The target is a ClbS/DfsB family four-helix bundle protein from Microbacterium.

Target sequence: MSKTPRRDELIATNDRELAALNALIDSVPLEERDAAFEGSGRDRNLRDIVAHLHAWHLILQDWYVSGTAGGSPAIPAEGYSWEQLDELNEVLRQQWQDTGLEDMRALTATSHAQLQDMLLQFDDEQLFDPAGFAWTGGAPLGEFAHECAGNHYLWADGVIRAGLARAA

Starting minibinder sequence: MKKLSEEELFEIAKEIAKALMPNFEGDEEDFKEFAKELYDAFTEEELKEMAKLLAKGDYDKFISFFKEKAKSKKLSPQFKLFIAQNL

A model of the two together, with the target as the first chain:
């Protein structure tokens, strides 16, 4: 069996997990898709969960654009340190309160495609070397991409399933 | 809890990594990398406390304890991103 490049396996994983997440959302009856999750913590409905995915796609894109232009991106975000993640995530949630679920899904599909296009520009050595991009601070870009895509979609799937179970 | 060897503490760190990443299906070496980071960053006392919480099935308390202690740790950027997105 020949070995598929790690980049291509990641791209396939990201696509598969987004498709699975979308299938889960599609399984929710339309009249229930805007309902709040009882006891869901930060994310209160399907829109909040999908918006969180999109927000982190955009954050990764901002790091990439700034870093590629020779800048030093503010990681994780301008005005926030890694010790302030709960605060950052709440700000991100608030940004999208006026955007409905289906618009969020379309935005997230677009930012997903942009993330996949970024991966296609590089090979495994570039993507998975901790020193491959100076601006990452020692994280392989491919691992940042996995965390913002396929792995994040698995998280979203789990939160949605738990929320649906509590509502039933 | 009795004093633990380095090997026993590293095994605890691996159990913690698996508990943090229940949906991650990496091979043994992938978990060893996360376990090493946990072992290096957290004190013996913190690792033991997390193990006790997991053994009791107090998962909510385990996650709360981990997140609070992690705020002051030198963790890799990809691990910090995992925390931001999944916990």
């Amino acid at each position: 069996m020949s070995k598929t490049p790690r980049r291509d396996e990641l791209i396939a994983t990201n696509d598969r997990e987004l498709a699975a997440l979308n299938a889960l959302i599609d399984s929710v009856p339309l009249e229930e898709r805007d309902a709040a999750f009882e006891g869901s913590g930060r994310d209160r409905n399907l829109r909040d969960i999908v918006a969180h995915l999109h927000a982190w796609h955009l954050i990764l894109q901002d790091w990439y654009v700034s870093g590629t232009a020779g800048g030093s991106p503010a990681i994780p975000a301008e005005g926030y340190s890694w010790e302030q993640l709960d605060e950052l995530n709440e700000v991100l949630r608030q940004q999208w309160q006026d955007t409905g679920l289906e618009d969020m899904r379309a935005l997230t599909a677009t930012s997903h495609a942009q993330l996949q296009d970024m991966l296609l520009q590089f090979d495994d050595e570039q993507l998975f070397d901790p020193a491959g991009f100076a601006w990452t601070g020692g994280a392989p870009l491919g691992e940042f991409a996995h965390e913002c895509a396929g792995n994040h979609y698995l998280w979203a799937d789990g939160v949605i399933r738990a929320g649906l179970a509590r509502a039933a | 809890m009795k004093k633990l060897s380095e090997e026993e503490l590293f095994e605890i760190a691996k159990e913690i990594a698996k508990a943090l990443m229940p949906n991650f299906e990496g091979d043994e070496e992938d978990f060893k990398e996360f376990a090493k980071e946990l072992y290096d960053a957290f004190t013996e006392e913190e690792l033991k406390e997390m193990a006790k919480l997991l053994a009791k099935g107090d998962y909510d308390k385990f996650i709360s304890f981990f997140k609070e202690k992690a705020k002051s740790k030198k963790l890799s950027p990809q691990f910090k991103l995992f925390i931001a997105q999944n916990l």

All structures and outcomes here are a model's predictions, plausible but untested by experiment.

Q: What happens when the binder's glutamine 85, in helix 5, is mutated to leucine?

A: The variant ranks far better and becomes the current lead. The starting design has no reliable placement on the target, whereas Leu85 now nestles against target Trp56, Glu147, Cys148 and His152, and its backbone hydrogen-bonds to His52 and His152. This partly aromatic pocket probably suits a nonpolar side chain better than a polar amide.

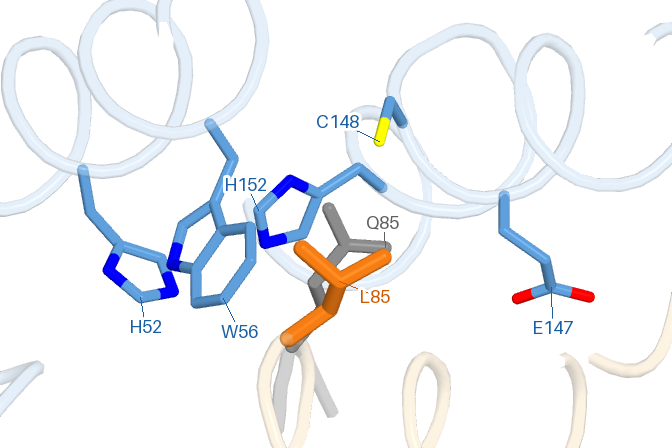
Glutamine 85 (gray) to leucine (orange), with target His52, Trp56, Glu147, Cys148 and His152 in blue. Throughout, dashed lines are the polar contacts of just the one model drawn; the description keeps to bonds found in a majority of the models.

Q: What about two binder loop mutations, glycine 26 to serine and lysine 74 to asparagine?

A: Computed binding goes up, and both are carried forward. Gly26 had no stable contact, but Ser26 hydrogen-bonds to the backbone of target Met1. Binder Phe24, Glu25 and Phe34 also gain contacts with target Leu154, Ser2 and Met1, respectively. Position 74 has no lasting contact before or after, though the pairing leaves each mutation's share unknown.

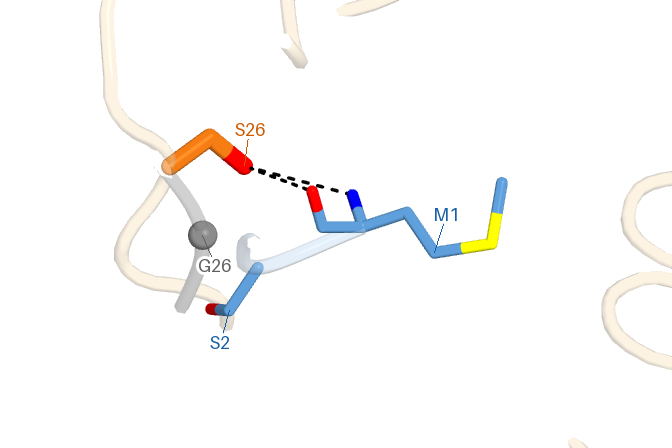
Glycine 26 to serine, with target Met1 and Ser2.

Q: How does the binder fare with glutamine 78 to tyrosine and leucine 85 to alanine, both in helix 5?

A: It ranks far worse than the current lead, and the model cannot place it confidently. Gln78 had touched target Ala139 and hydrogen-bonded to Glu143, while Leu85 occupied the pocket by target Trp56. Alanine is probably too small for that pocket, although the bulky tyrosine may also contribute.

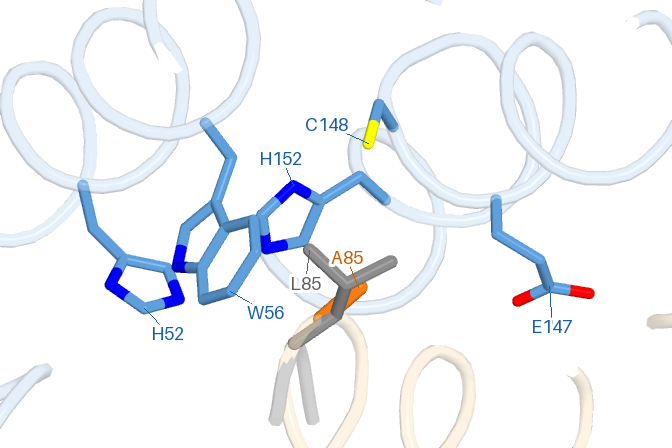
Leucine 85 to alanine, with target His52, Trp56, Glu147, Cys148 and His152.

Q: And glutamine 78 to histidine with phenylalanine 82 to asparagine, in the same helix?

A: Computed binding drops sharply. His78 hydrogen-bonds to target Glu143 and Glu147, and Asn82 trades phenylalanine's packing against target Met1 for a hydrogen bond to Glu147. The binder shifts, and its Phe24 leaves target Asn151 and Leu154. The new polar contacts apparently fail to repay the lost packing.

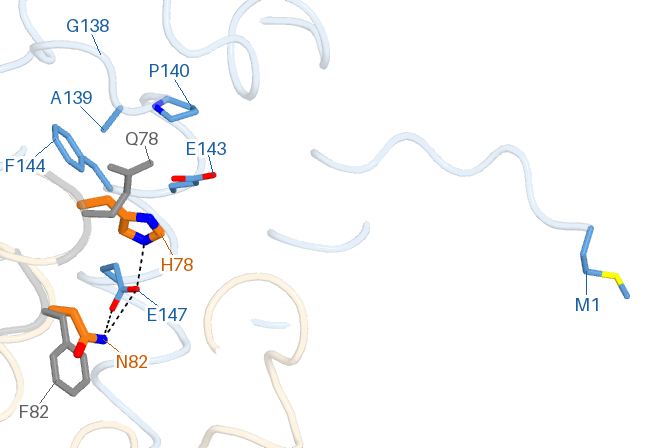
Glutamine 78 to histidine and phenylalanine 82 to asparagine, with target Met1, Ala139, Glu143 and Glu147.

Q: What comes of asparagine 23 to tyrosine in a binder loop, plus aspartate 30 to glutamate in helix 2?

A: The ranking is essentially unchanged, so the current lead stays. Tyr23 rests against target Trp155 and Gly158, which asparagine only grazed. Glu30, however, loses aspartate's packing against target Lys3 and its hydrogen bond to that residue's backbone, and contacts with target Met1 and Ser2 go too. Gains and losses may cancel.

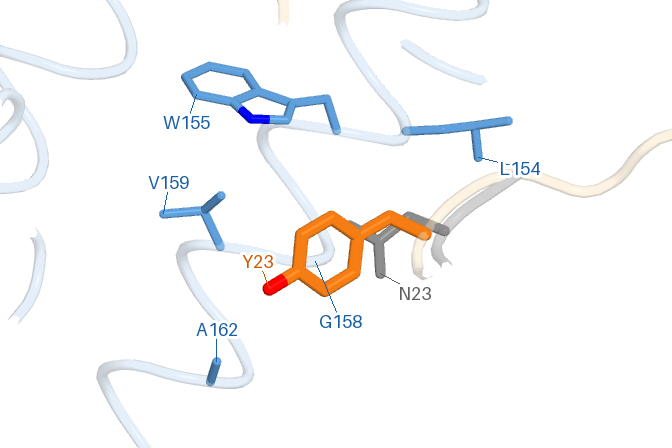
Asparagine 23 to tyrosine, with target Leu154, Trp155, Gly158 and Val159.

Q: What does the binder's aspartate 30 to tyrosine do alone?

A: This variant ranks worse. Tyr30 leaves target Lys3 to pack against and hydrogen-bond with Glu147, and the binder again releases target Met1 and Ser2. The large ring may fit this spot too poorly to make up for those losses.

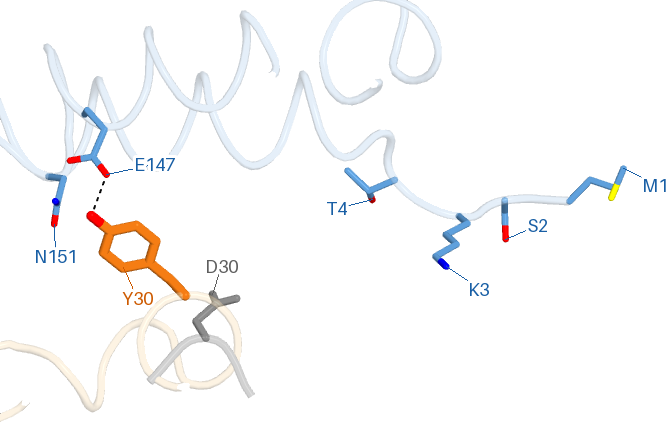
Aspartate 30 to tyrosine, with target Met1, Ser2, Lys3 and Glu147.

Q: How about lysine 67 to histidine, in the binder's helix 4?

A: By the model, the variant is far less likely to bind, and no dependable pose emerges. Lys67 had formed a salt bridge with target Asp86. Histidine is shorter and mostly uncharged at neutral pH, so it probably cannot maintain that pairing.

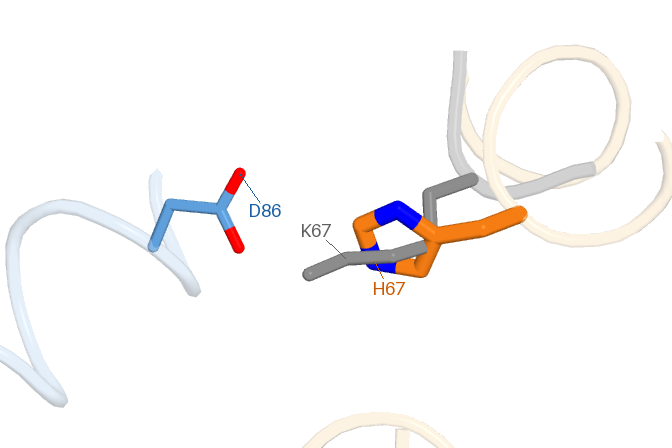
Lysine 67 to histidine, with target Asp86.

Q: What if the binder combines aspartate 30 to isoleucine with lysine 80 to leucine?

A: Computed binding goes down. Ile30 gives up target Lys3 and only brushes Glu147, while Leu80, in helix 5, lies against target Trp82 as lysine did. Binder Phe24 loses its packing, and binder Asp27 comes near the like charge of target Glu147. These changes could explain the decline, but neither mutation is isolated.

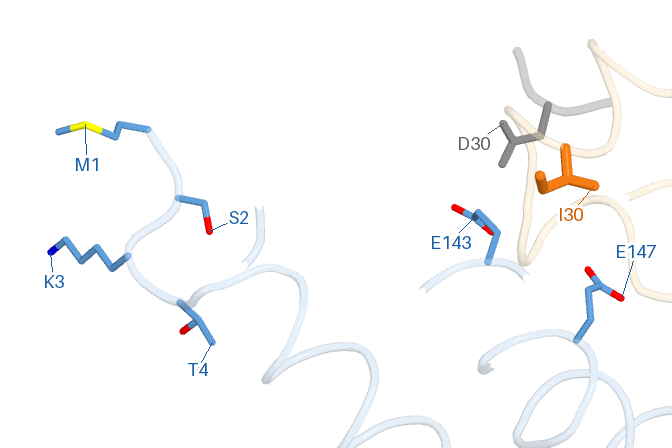
Aspartate 30 to isoleucine, with target Lys3, Glu143 and Glu147.

Q: Where do aspartate 30 to serine and isoleucine 83 to valine leave the binder?

A: It ranks far worse. Ser30 hydrogen-bonds to target Glu143 in place of Lys3. In helix 5, the shorter Val83 scarcely reaches the target's Leu85, against which isoleucine had packed, and binder Phe24 loses its contacts. Looser nonpolar packing is a plausible cause, though either mutation could be responsible.

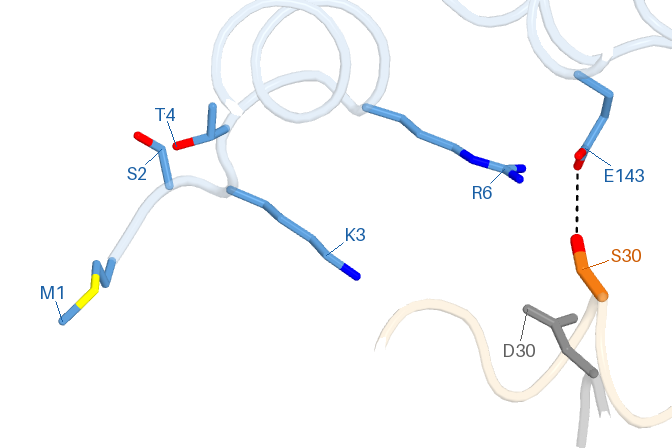
Aspartate 30 to serine, with target Lys3, Arg6 and Glu143.

Q: What follows from the binder's aspartate 27 to tryptophan and phenylalanine 82 to isoleucine?

A: Computed binding falls steeply. Loop residue Asp27 only skimmed target Lys3, whereas Trp27 leans on target His146, and position 82 moves from target Met1 to Glu147. The binder shifts, and its residues 24 to 26 lose contacts with target Leu154, Ser2 and Met1. Similar losses accompany milder outcomes, so the contacts do not fully explain this one.

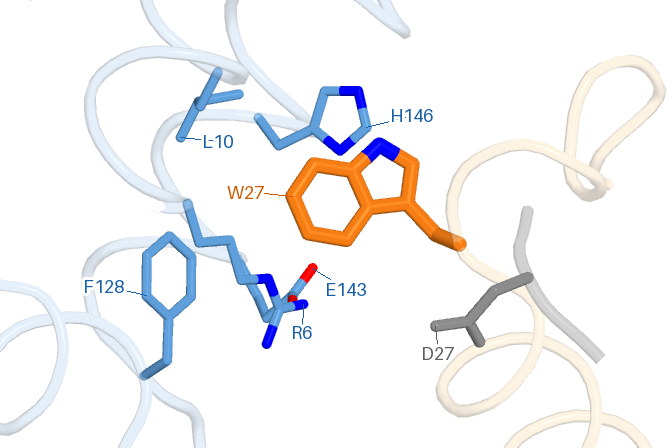
Aspartate 27 to tryptophan, with the old binder laid onto the new pose beside target Arg6, Glu143 and His146.

Q: How does the binder respond to serine 26 to glutamate and leucine 85 to lysine?

A: The model finds it much less likely to bind and gives it no convincing placement. The serine that bonded to target Met1 is gone, as is the leucine beside target Trp56 and Cys148. Burying lysine's charge in that pocket is probably costly, though glutamate may add to the effect.

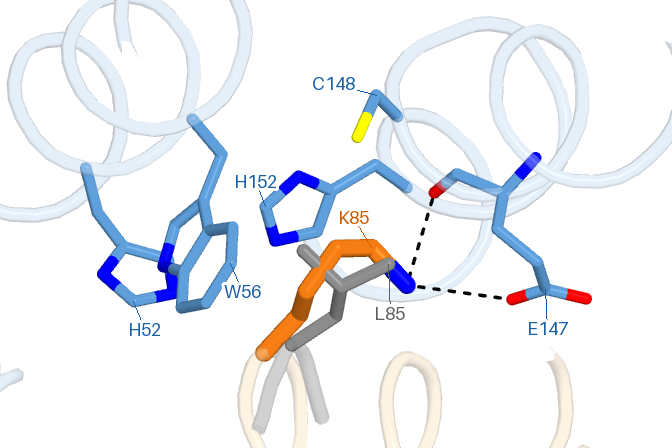
Leucine 85 to lysine, with target His52, Trp56, Glu147, Cys148 and His152.

Q: What is the effect of the binder's aspartate 30 to leucine?

A: Computed binding rises greatly, making this variant the current lead. Leu30 leaves target Lys3 and packs against Glu143 and Glu147. Binder Ser26 now hydrogen-bonds to target Asn151, and binder Asn23 takes over from Phe24 against target Leu154. The gain comes despite binder Asp27 nearing the like charge of target Glu143.

Leucine probably fits the carbon stems of the target glutamates without bringing a repelling charge. Shape seems to matter too, since the variants with uncharged tyrosine, isoleucine or serine here all lose ground, the latter two alongside other mutations.

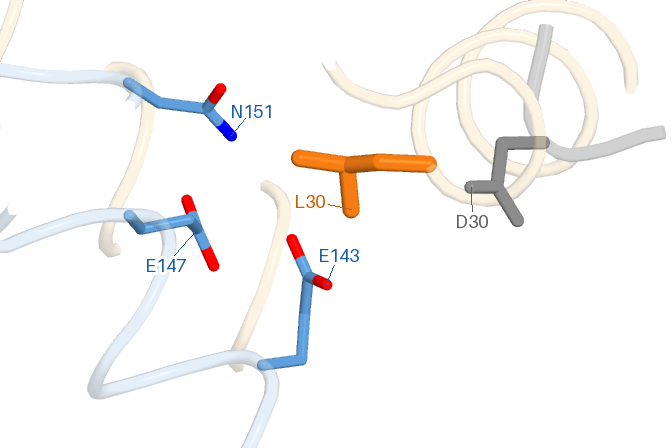
Aspartate 30 to leucine, with the old binder laid onto the new pose beside target Glu143, Glu147 and Asn151.

Q: What about asparagine 86 to leucine, in the binder's helix 5?

A: The variant ranks far below the current lead and has no trustworthy pose. Asn86 had rested against target Trp155 and made a backbone hydrogen bond to it. Leucine could in principle do both, so the contacts leave the result unexplained; a compact polar side chain may suit this site better.

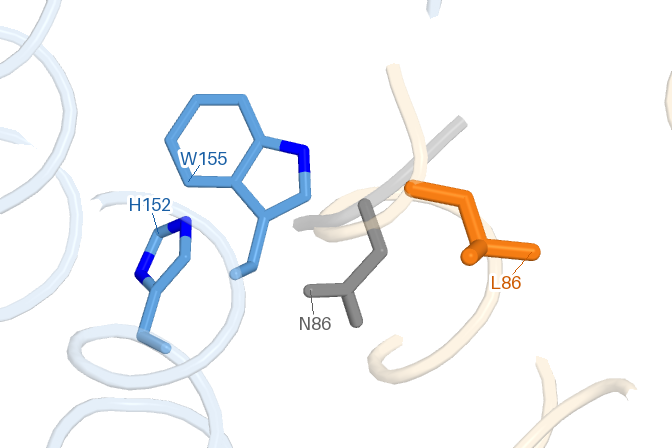
Asparagine 86 to leucine, with target His152 and Trp155.

Q: And leucine 81 to isoleucine, in the same helix?

A: Computed binding plunges, and the binder's placement becomes uncertain. Leu81 had sat among target Trp56, Phe144, Glu147 and Cys148. Isoleucine is the same size but branches closer to the backbone, which may spoil the fit or make the helix less stable.

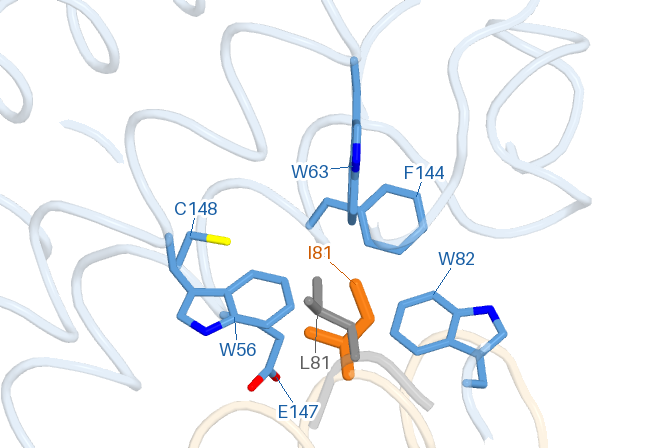
Leucine 81 to isoleucine, with target Trp56, Phe144, Glu147 and Cys148.

Q: What do isoleucine 83 to tyrosine and alanine 84 to isoleucine do together in that helix?

A: They make binding far less likely by the model, which settles on no clear pose. Both original residues had packed against the target's Leu85, and binder Ala84 also touched target Trp56 and made a backbone hydrogen bond to Asn89. Either larger side chain may crowd this close fit.

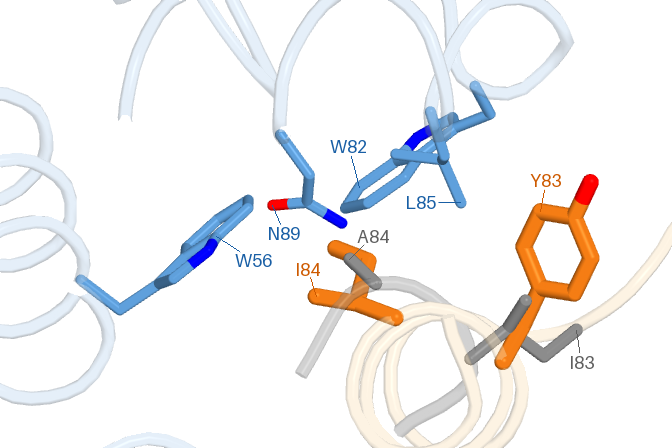
Isoleucine 83 to tyrosine and alanine 84 to isoleucine, laid onto the earlier design's pose beside target Trp56, Trp82, Leu85 and Asn89.

Q: Which design ranks best overall?

A: The one carrying glutamine 85 to leucine, glycine 26 to serine, lysine 74 to asparagine and aspartate 30 to leucine. It ranks far better than the start, and its interface is predicted with confidence.

Final sequence: MKKLSEEELFEIAKEIAKALMPNFESDEELFKEFAKELYDAFTEEELKEMAKLLAKGDYDKFISFFKEKAKSKNLSPQFKLFIALNL

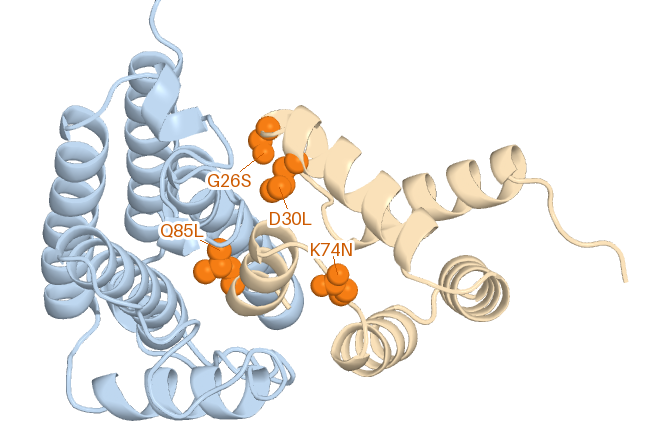
The final complex, with the target pale blue, the binder pale orange and side chains that differ from the start as orange spheres.

Q: What does this target want from a binder?

A: The predictions favor a closely fitted nonpolar face on helix 5. Binder Leu81 and Leu85 fill the surface around target Trp56, Glu147 and Cys148, binder Ile83 and the small Ala84 meet the target's Leu85, and binder Asn86 lies against target Trp155. Elsewhere they favor a long, positive side chain at binder position 67 for target Asp86, and leucine at position 30 against target Glu143 and Glu147. Polar contacts complete the modelled interface: binder Ser26 and Asp27 hydrogen-bond to target Asn151, and binder Glu29 pairs with target Arg6.

Single mutations in the binder argue against glutamine at 85, isoleucine at 81, leucine at 86, histidine at 67 and tyrosine at 30. Paired mutations suggest, less firmly, avoiding a tiny or charged residue at 85, extra bulk at 83 and 84, and replacements for Gln78 and Phe82. Throughout, the predictions appear to reward the shape of a side chain more than added hydrophobicity or hydrogen bonds alone.